The site on this PepSY domain-containing protein posed a problem of mixed chemistry. Its strands placed small hydroxyl-bearing side chains among leucines, isoleucines and methionines, with charged residues nearby. A binder had to cover the greasy patches while compensating any polar groups it took out of water.

Target sequence: MQLFPRRWAWATMLALIAIPLAQAASTARVALKEVNAAAQKWQPDAVLTHVSTLSAKADGKANSWLYNFYSVKARKSAIVTARDIRVEIEPDVRTTSVDPIGEFIDSDKALEAARKHGLKANDSIAMGLTLMGKATSQPRMLWSISVMGESILSWSIDSKDGSLLHKGEVKLK

The starting minibinder, 63 residues long: MRKKFKSFKNKAIISMLIGFVAIEYLFQKGIDGDESTVDIDEVPDEIFDEVYDEFKDVIEEFQ

Computed backbone of the complex, before any changes:
């Protein structure tokens, strides 16, 4: 098989950088420039319609983020993922969301707001940024933040100003 | 649709989806602010359908 010292040289060179890289989780906006670039290479008019993770930590960082984009021109969507900031795109998927997010507070600020209102979990925090209440007269773009326990605890955080919209306990029985 | 939510093996997927279901329900009831309790059995099936349809492809990517 391969006995090339190049694999050892790469590992050695990374060790010789003198700082062990934290295989760090990142907030939702860290990779956003690269995520937008991938989407806009697919379709120049692509707009961000959804951001989510299942694996946020208490600081609002996660190893994996999912981004949904919609192109009016193509009438199609794309899913972009950032895994340890590595960006990959799955183009031309079925469309399920079309509402542009616009400007939004980063996931660390959203998590900070939820913690201010009683979120205690340290990991496995689900976060999703999307338009909610579309069937009502006052839909809102928000971060939904959820934690599984004996019940599900949920916080809705306004995507622009970080205010609490809802705090809820969902009884499963 | 309600039964389909229970079939997911990843608890984080369940918590995310039920979180969205609860939020949509609270919006439709006009409830704002702190300290709402949602009995999941009282949530209309239509809301589960809406959340699933909205996030179907996202759910599949996380699985």
């Amino acid at each position: 098989m391969q006995l090339f010292p190049r694999r050892w040289a790469w590992a050695t060179m990374l060790a010789l950088i003198a700082i062990p890289l934290a295989q760090a989780a990142s907030t939702a906006r860290v990779a956003l420039k690269e995520v937008n670039a991938a989407a806009q290479k697919w379709q120049p008019d692509a707009v961000l319609t959804h951001v989510s993770t299942l694996s946020a930590k208490a600081d609002g960082k996660a190893n994996s983020w999912l981004y949904n984009f919609y192109s009016v021109k193509a009438r199609k969507s794309a899913i972009v993922t950032a895994r340890d900031i590595r960006v990959e795109i799955e183009p031309d998927v079925r469309t399920t969301s079309v509402d542009p997010i616009g400007e939004f507070i980063d996931s660390d600020k959203a998590l900070e707001a939820a913690r201010k209102h009683g979120l205690k979990a340290n990991d496995s925090i689900a976060m999703g940024l999307t338009l909610m209440g579309k069937a009502t007269s006052q839909p809102r773009m928000l971060w939904s933040i959820s934690v599984m326990g004996e019940s599900i605890l949920s916080w809705s955080i306004d995507s622009k100003d970080g205010s609490l919209l809802h705090k809820g306990e969902v009884k499963l029985k | 649709m309600r039964k389909k939510f229970k079939s997911f093996k990843n608890k984080a997927i369940i918590s995310m989806l039920i979180g969205f279901v609860a939020i949509e329900y609270l919006f439709q009831k006009g409830i704002d602010g702190d300290e709402s309790t949602v009995d999941i059995d009282e949530v209309p099936d239509e809301i589960f359908d809406e959340v699933y349809d909205e996030f179907k492809d996202v759910i599949e990517e996380f699985q």

Every structure and binding outcome here was computed rather than measured. Each variant was made from the running best and compared with it.

With F20Y and E54K, the binder was predicted to outperform the starting design. The ring at position 20, in binder helix 2, still lay against target G128, T130, M132 and S144, and now hydrogen-bonded to H50. In helix 3, K54 gave up a salt bridge to target K134 for hydrogen bonds to T130 and the L131 backbone. Either mutation could have helped, and both were carried forward.

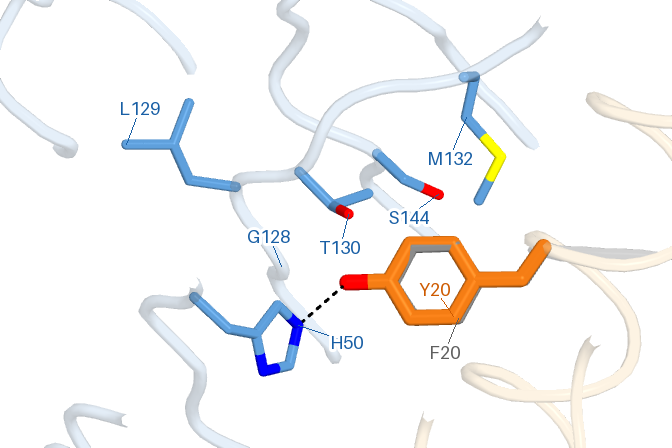
F20Y beside target H50, T130 and M132, with the old side chain gray, the new one orange and target residues blue. The close-ups each come from a single predicted structure, whose polar contacts are dashed; the description keeps to bonds found in a majority of the models.

In predicted binding, the S15D and D41K variant was severely impaired. D15 in helix 2 lost the backbone hydrogen bond to target S146 and put a carboxylate against M148 and I152, probably a costly place for a charge. Loop position 41 lost only a marginal contact with target K173.

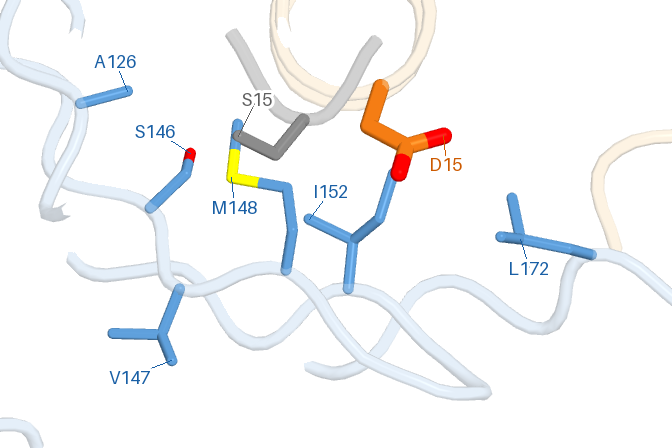
S15D among target S146, M148 and I152.

Swapping in I18V, I31V and D53E left modelled binding about level, so none was kept. V18 still reached target I152 and V170, loop residue V31 made a backbone hydrogen bond to target H166, and position 53 remained peripheral.

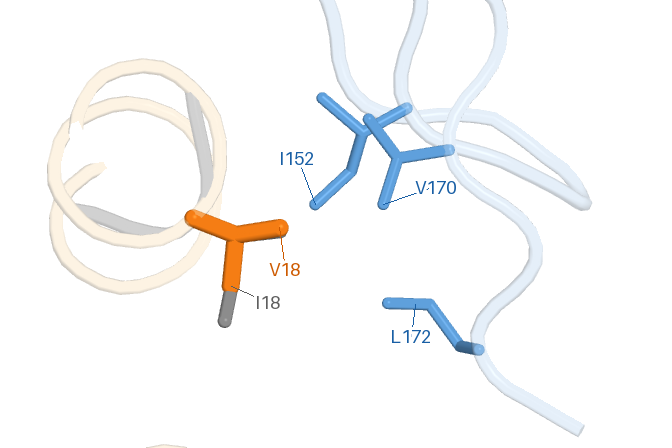
I18V near target I152, V170 and L172.

The G19S and F62Y variant outperformed the running best in the predictions, and both mutations were kept. Y62 in helix 3 stayed against target L54 and L66 while adding hydrogen bonds to S52, chemistry that suits a serine among leucines. S19 only grazed the target, though binder S15 gained a hydrogen bond to target S146. The two contributions were not separated.

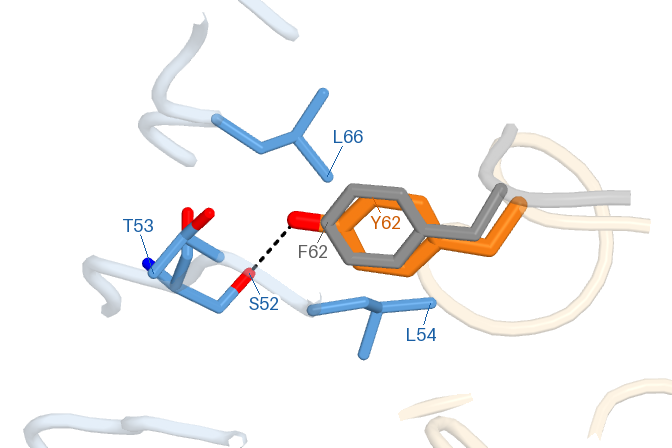
F62Y beside target S52, L54 and L66.

Computed binding was essentially unchanged with E24V and D57N, and neither was retained. V24 in helix 2 traded a hydrogen bond to the target G133 backbone for contact with M132. N57 in helix 3 exchanged its bond to target N68 for one to the R94 backbone. Gains and losses may have balanced.

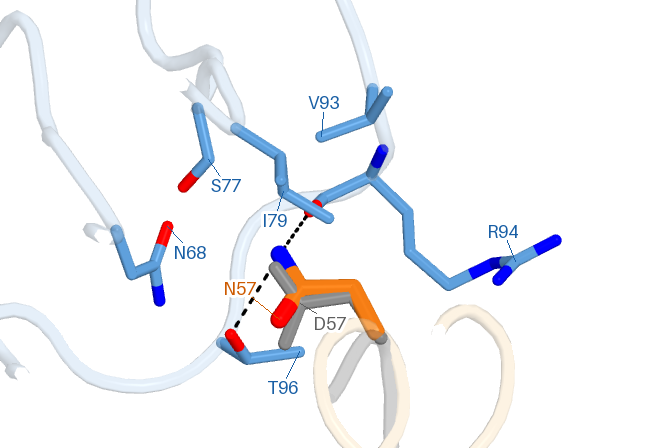
D57N among target N68, V93, R94 and T96.

Introducing A12F, I23Q and L26S into helix 2 gave a weaker predicted binder. F12 added contact with target S124, Q23 hydrogen-bonded to target S144 and S156, and position 26 still only brushed target H166. Binder F27, however, lost target G133 and R140. The new bonds may not have repaid the loss of hydrophobic side chains.

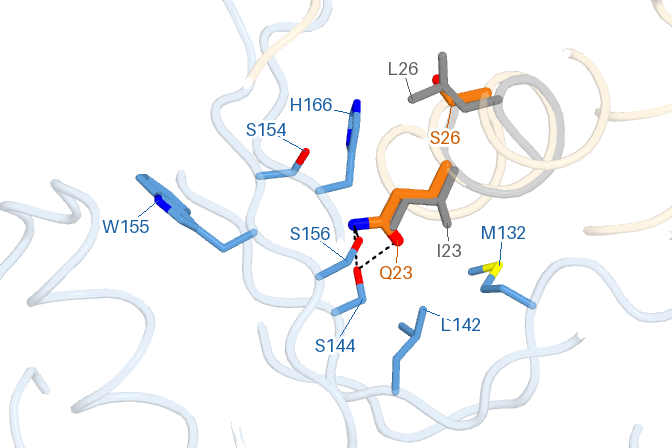
I23Q and L26S with target M132, S144, S156 and H166.

With M16V and E24W, the binder was predicted to fall far short of the running best. V16 in helix 2 left target L54 for A126, while W24 met target M132 but lost the bond to G133. Binder S15 also lost its backbone bond to target S146. Since E24V had shed the G133 bond without evident cost, branching at 16 or bulk at 24 seemed a likelier cause.

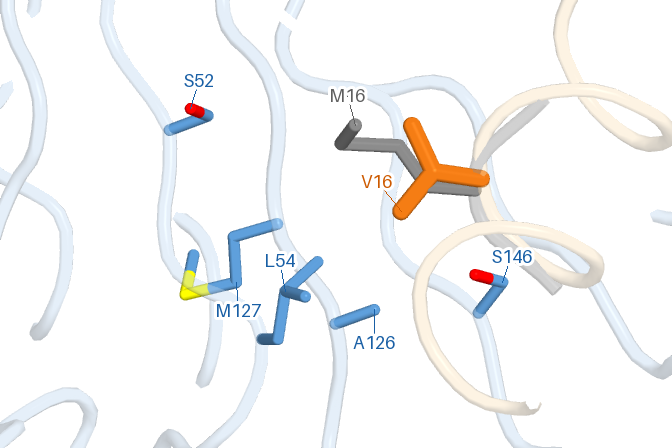
M16V near target L54, A126 and S146.

Binding-wise, the I13V and S15L variant was modelled as about unchanged and was set aside. V13 drew back from target L54. L15 gave up the hydrogen bonds to target S146 but spread across A126, V147, M148 and I152, suggesting that nonpolar contact could stand in for them.

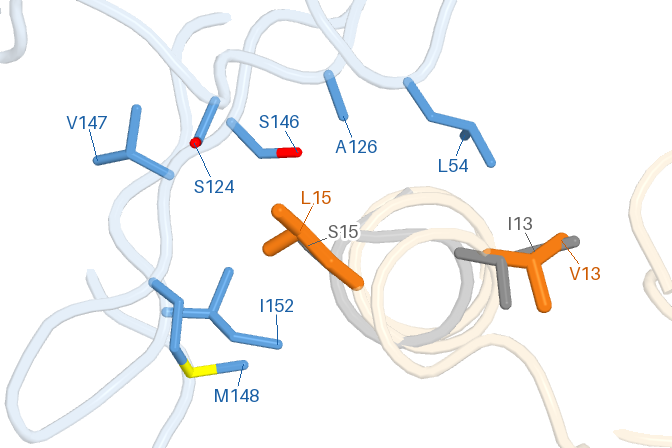
S15L and I13V with target L54, A126, S146 and M148.

Swapping in D34G, S36T and D57S produced a stronger predicted binder, which became the running best. Loop residue G34 added a backbone pairing with target L165, perhaps because glycine can adopt conformations that aspartate disfavors. T36, a good strand former, kept the binder strand paired with target K167 and E169. S57 held its bond to target N68 and exchanged T96 for V93. No single mutation could be credited.

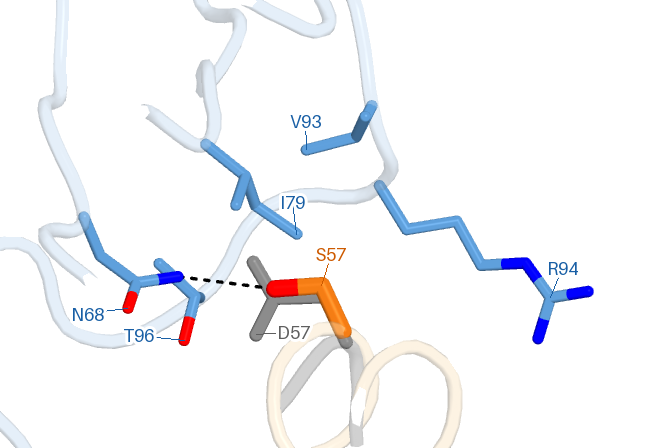
D57S beside target N68, V93 and T96.

With S15A, F27M and I40V, the binder was expected to perform like the running best, which stayed in place. A15 retained the backbone bond to target S146, so the serine hydroxyl appeared dispensable. M27 in helix 2 lost target L142 and H166 but gained P139, and loop residue V40 preserved the backbone pairing with target K171.

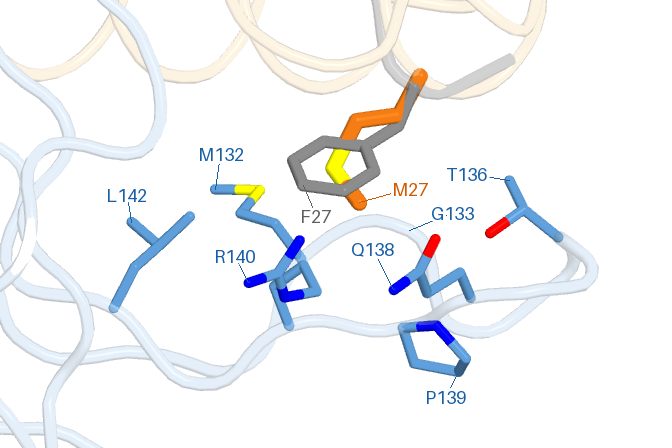
F27M among target M132, P139, R140 and L142.

Predicted binding was impaired in the S19Q and L26Y variant. Q19 pressed against target S146 and S154, while Y26 stayed on target H166. Nearby, binder S15 lost its backbone bond to target S146 and its contact with I152, as though the longer residue at 19 had nudged helix 2 away.

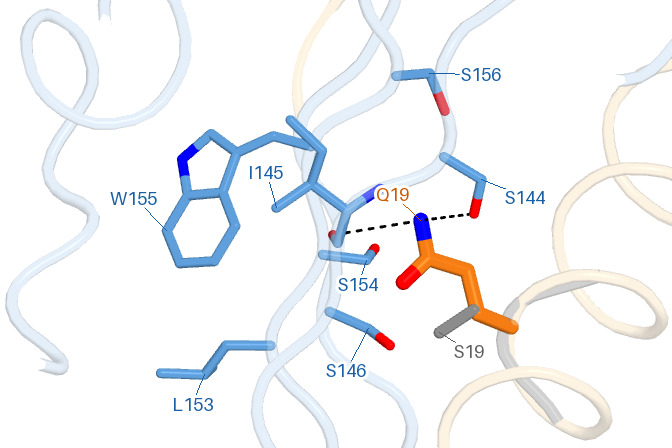
S19Q facing target S144, S146 and S154.

Putting in K11P and I18V left the binder modelled much like the running best, and neither was kept. P11 maintained contact with target M148 despite proline's tendency to disrupt helices. V18 held target I152 but no longer reached V170, with no evident penalty.

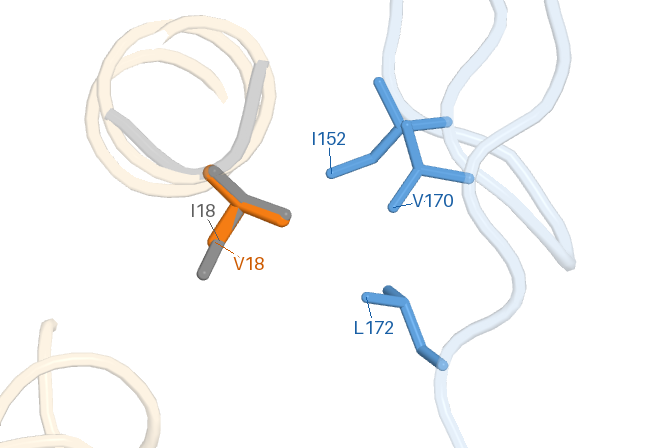
I18V beside target I152 and V170.

The Y20Q and E24N variant greatly underperformed the running best in the predictions. Q20 hydrogen-bonded to target S144 but surrendered the H50 bond and the ring's coverage of G128, T130 and M132. N24 lost the bond to target G133. That loss had been tolerated before, making the missing ring the likelier cause.

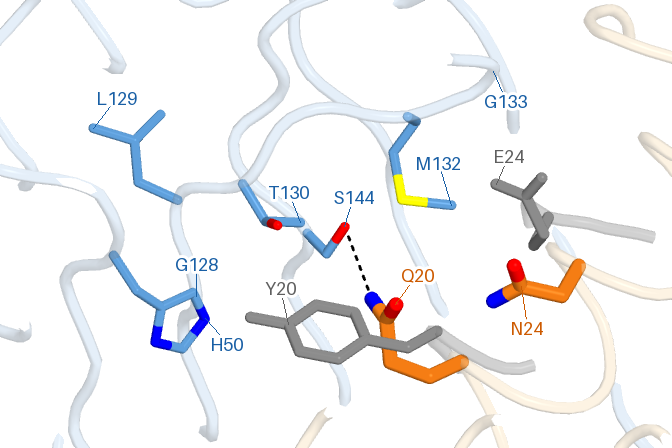
Y20Q and E24N with target H50, M132, G133 and S144.

In computed binding, the Y20L and K54Q variant was impaired. Of the tyrosine's partners, L20 retained only target M132, whereas Q54 preserved the lysine's hydrogen bonds. This again pointed to position 20, where hydrophobicity alone seemed insufficient.

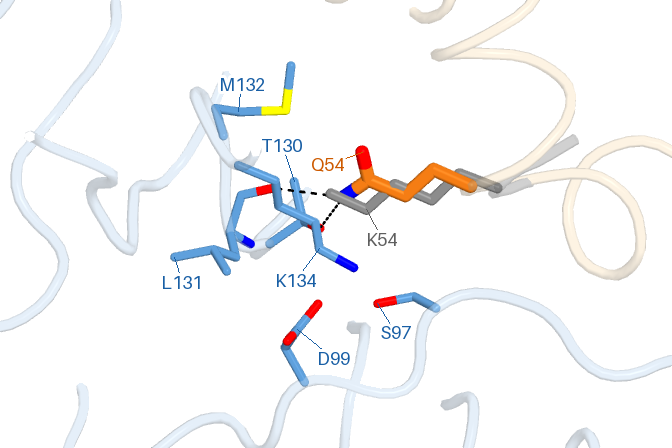
K54Q near target S97, T130 and L131.

Swapping in A22V and F55W gave a much weaker predicted binder. V22 stayed on target V170, and W55 in helix 3 spread onto target S52 and G128. Binder Y20 lost its bond to target H50, and binder I23 and F27 also shed contacts, suggesting that the added bulk had displaced helix 2.

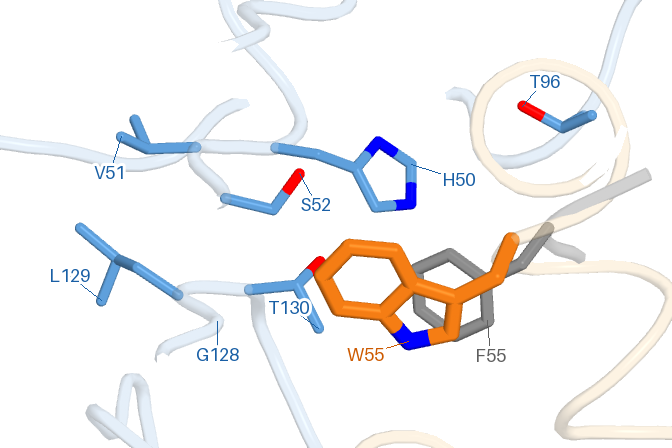
F55W among target H50, S52, G128 and T130.

With S19E and F55W, the binder was predicted to underperform the running best. E19 hydrogen-bonded to target S146, S154 and the I145 backbone, though possibly at the cost of burying a charge. W55 reached target T96, while binder Y20 lost target G128 and T130. Both variants with tryptophan at 55 had thus disturbed Y20.

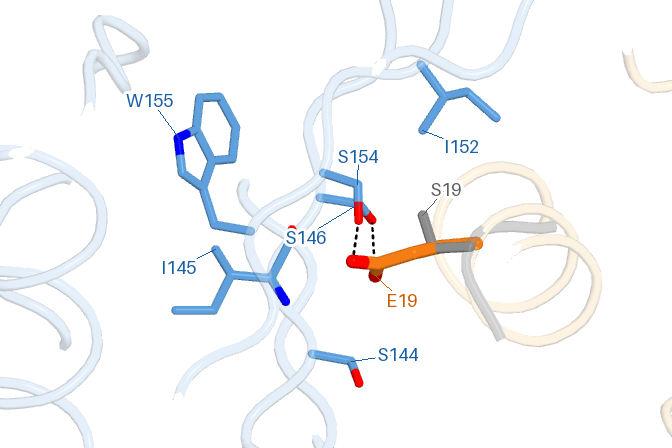
S19E beside target I145, S146 and S154.

Modelled binding was about unchanged with D32F, D39E and Q63E, and none was carried forward. Loop residue F32 settled against target T136 and Q138, strand residue E39 met target K171, and E63 had no lasting partner. Contacts lost along binder helix 2 may have offset these peripheral gains.

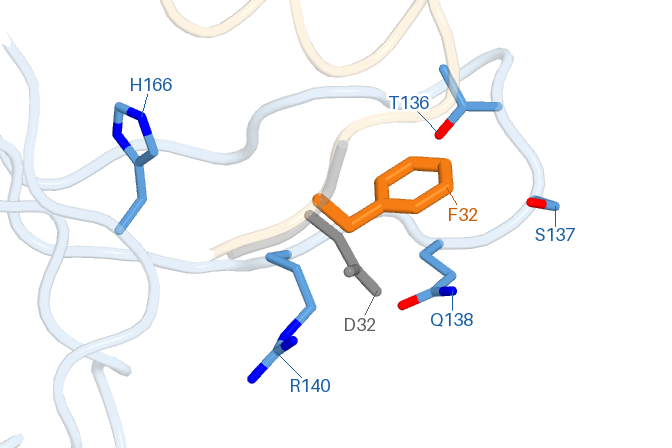
D32F near target T136, Q138 and R140.

Introducing M16Y, I31Q and E35D weakened predicted binding. Y16 hydrogen-bonded to target H50 while binder Y20 lost that bond, which suggested competition between the tyrosines. Q31 kept its backbone bond to target H166, but the shorter D35 nearly lost touch with target K167.

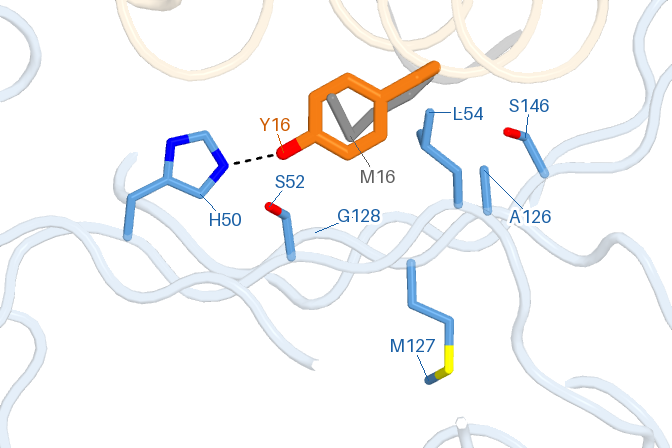
M16Y among target H50, S52, L54 and A126.

With A12M, T37Y and E60K, the binder was computed to perform like the running best and did not replace it. M12 extended across target S124, I125 and A126, and Y37 added target E169. K60 forfeited the salt bridge to target R94, possibly cancelling those gains.

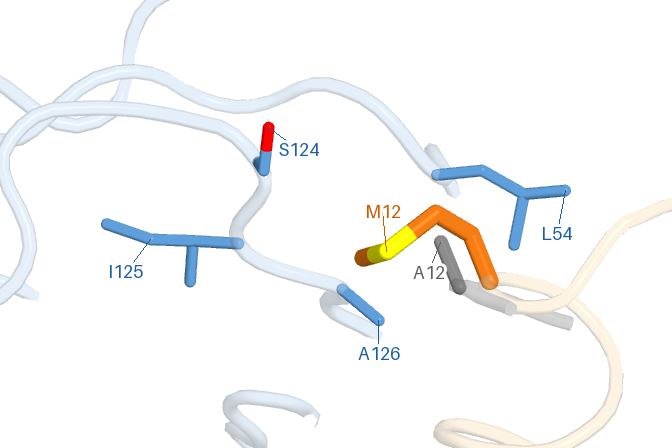
A12M beside target L54, S124, I125 and A126.

The best design overall carried G19S, F20Y, D34G, S36T, E54K, D57S and F62Y. It was predicted to bind far better than the start, with a confidently modelled interface.

Its sequence: MRKKFKSFKNKAIISMLISYVAIEYLFQKGIDGGETTVDIDEVPDEIFDEVYDKFKSVIEEYQ

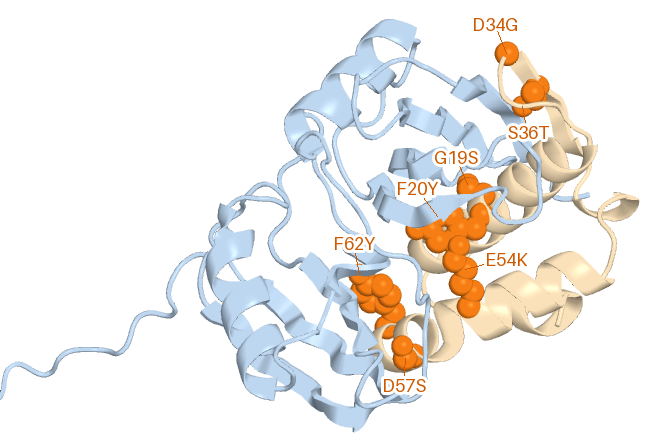
The final complex, with the target pale blue, the binder pale orange and side chains that differ from the start as orange spheres.

The predictions favored side chains that covered this target's surface while also meeting its polar groups. Binder Y20 made the strongest case, lying over target G128, T130 and M132 and bonding to H50. Binder Y62 played a similar part at target S52, L54 and L66. The favored design also had a long hydrogen-bond donor at 54, serine at 57, and glycine at 34 leading into a strand paired with the target backbone from K167 to K171. Hydrophobic residues at binder 16, 18, 23, 27 and 55 supplied much of the remaining contact. Because mutations always came in groups, these individual preferences remained inferences.

The predictions tolerated alanine or leucine at binder position 15, valine at 18 and 24, and methionine at 27. They disfavored variants with aspartate at 15, a long polar residue in place of serine at 19, loss of the ring at 20, or tryptophan at 55, as well as those replacing M16, I23 or L26. Overall they favored preserving the seating of helix 2 and the strand pairing, since extra contacts often failed to pay when established ones were displaced.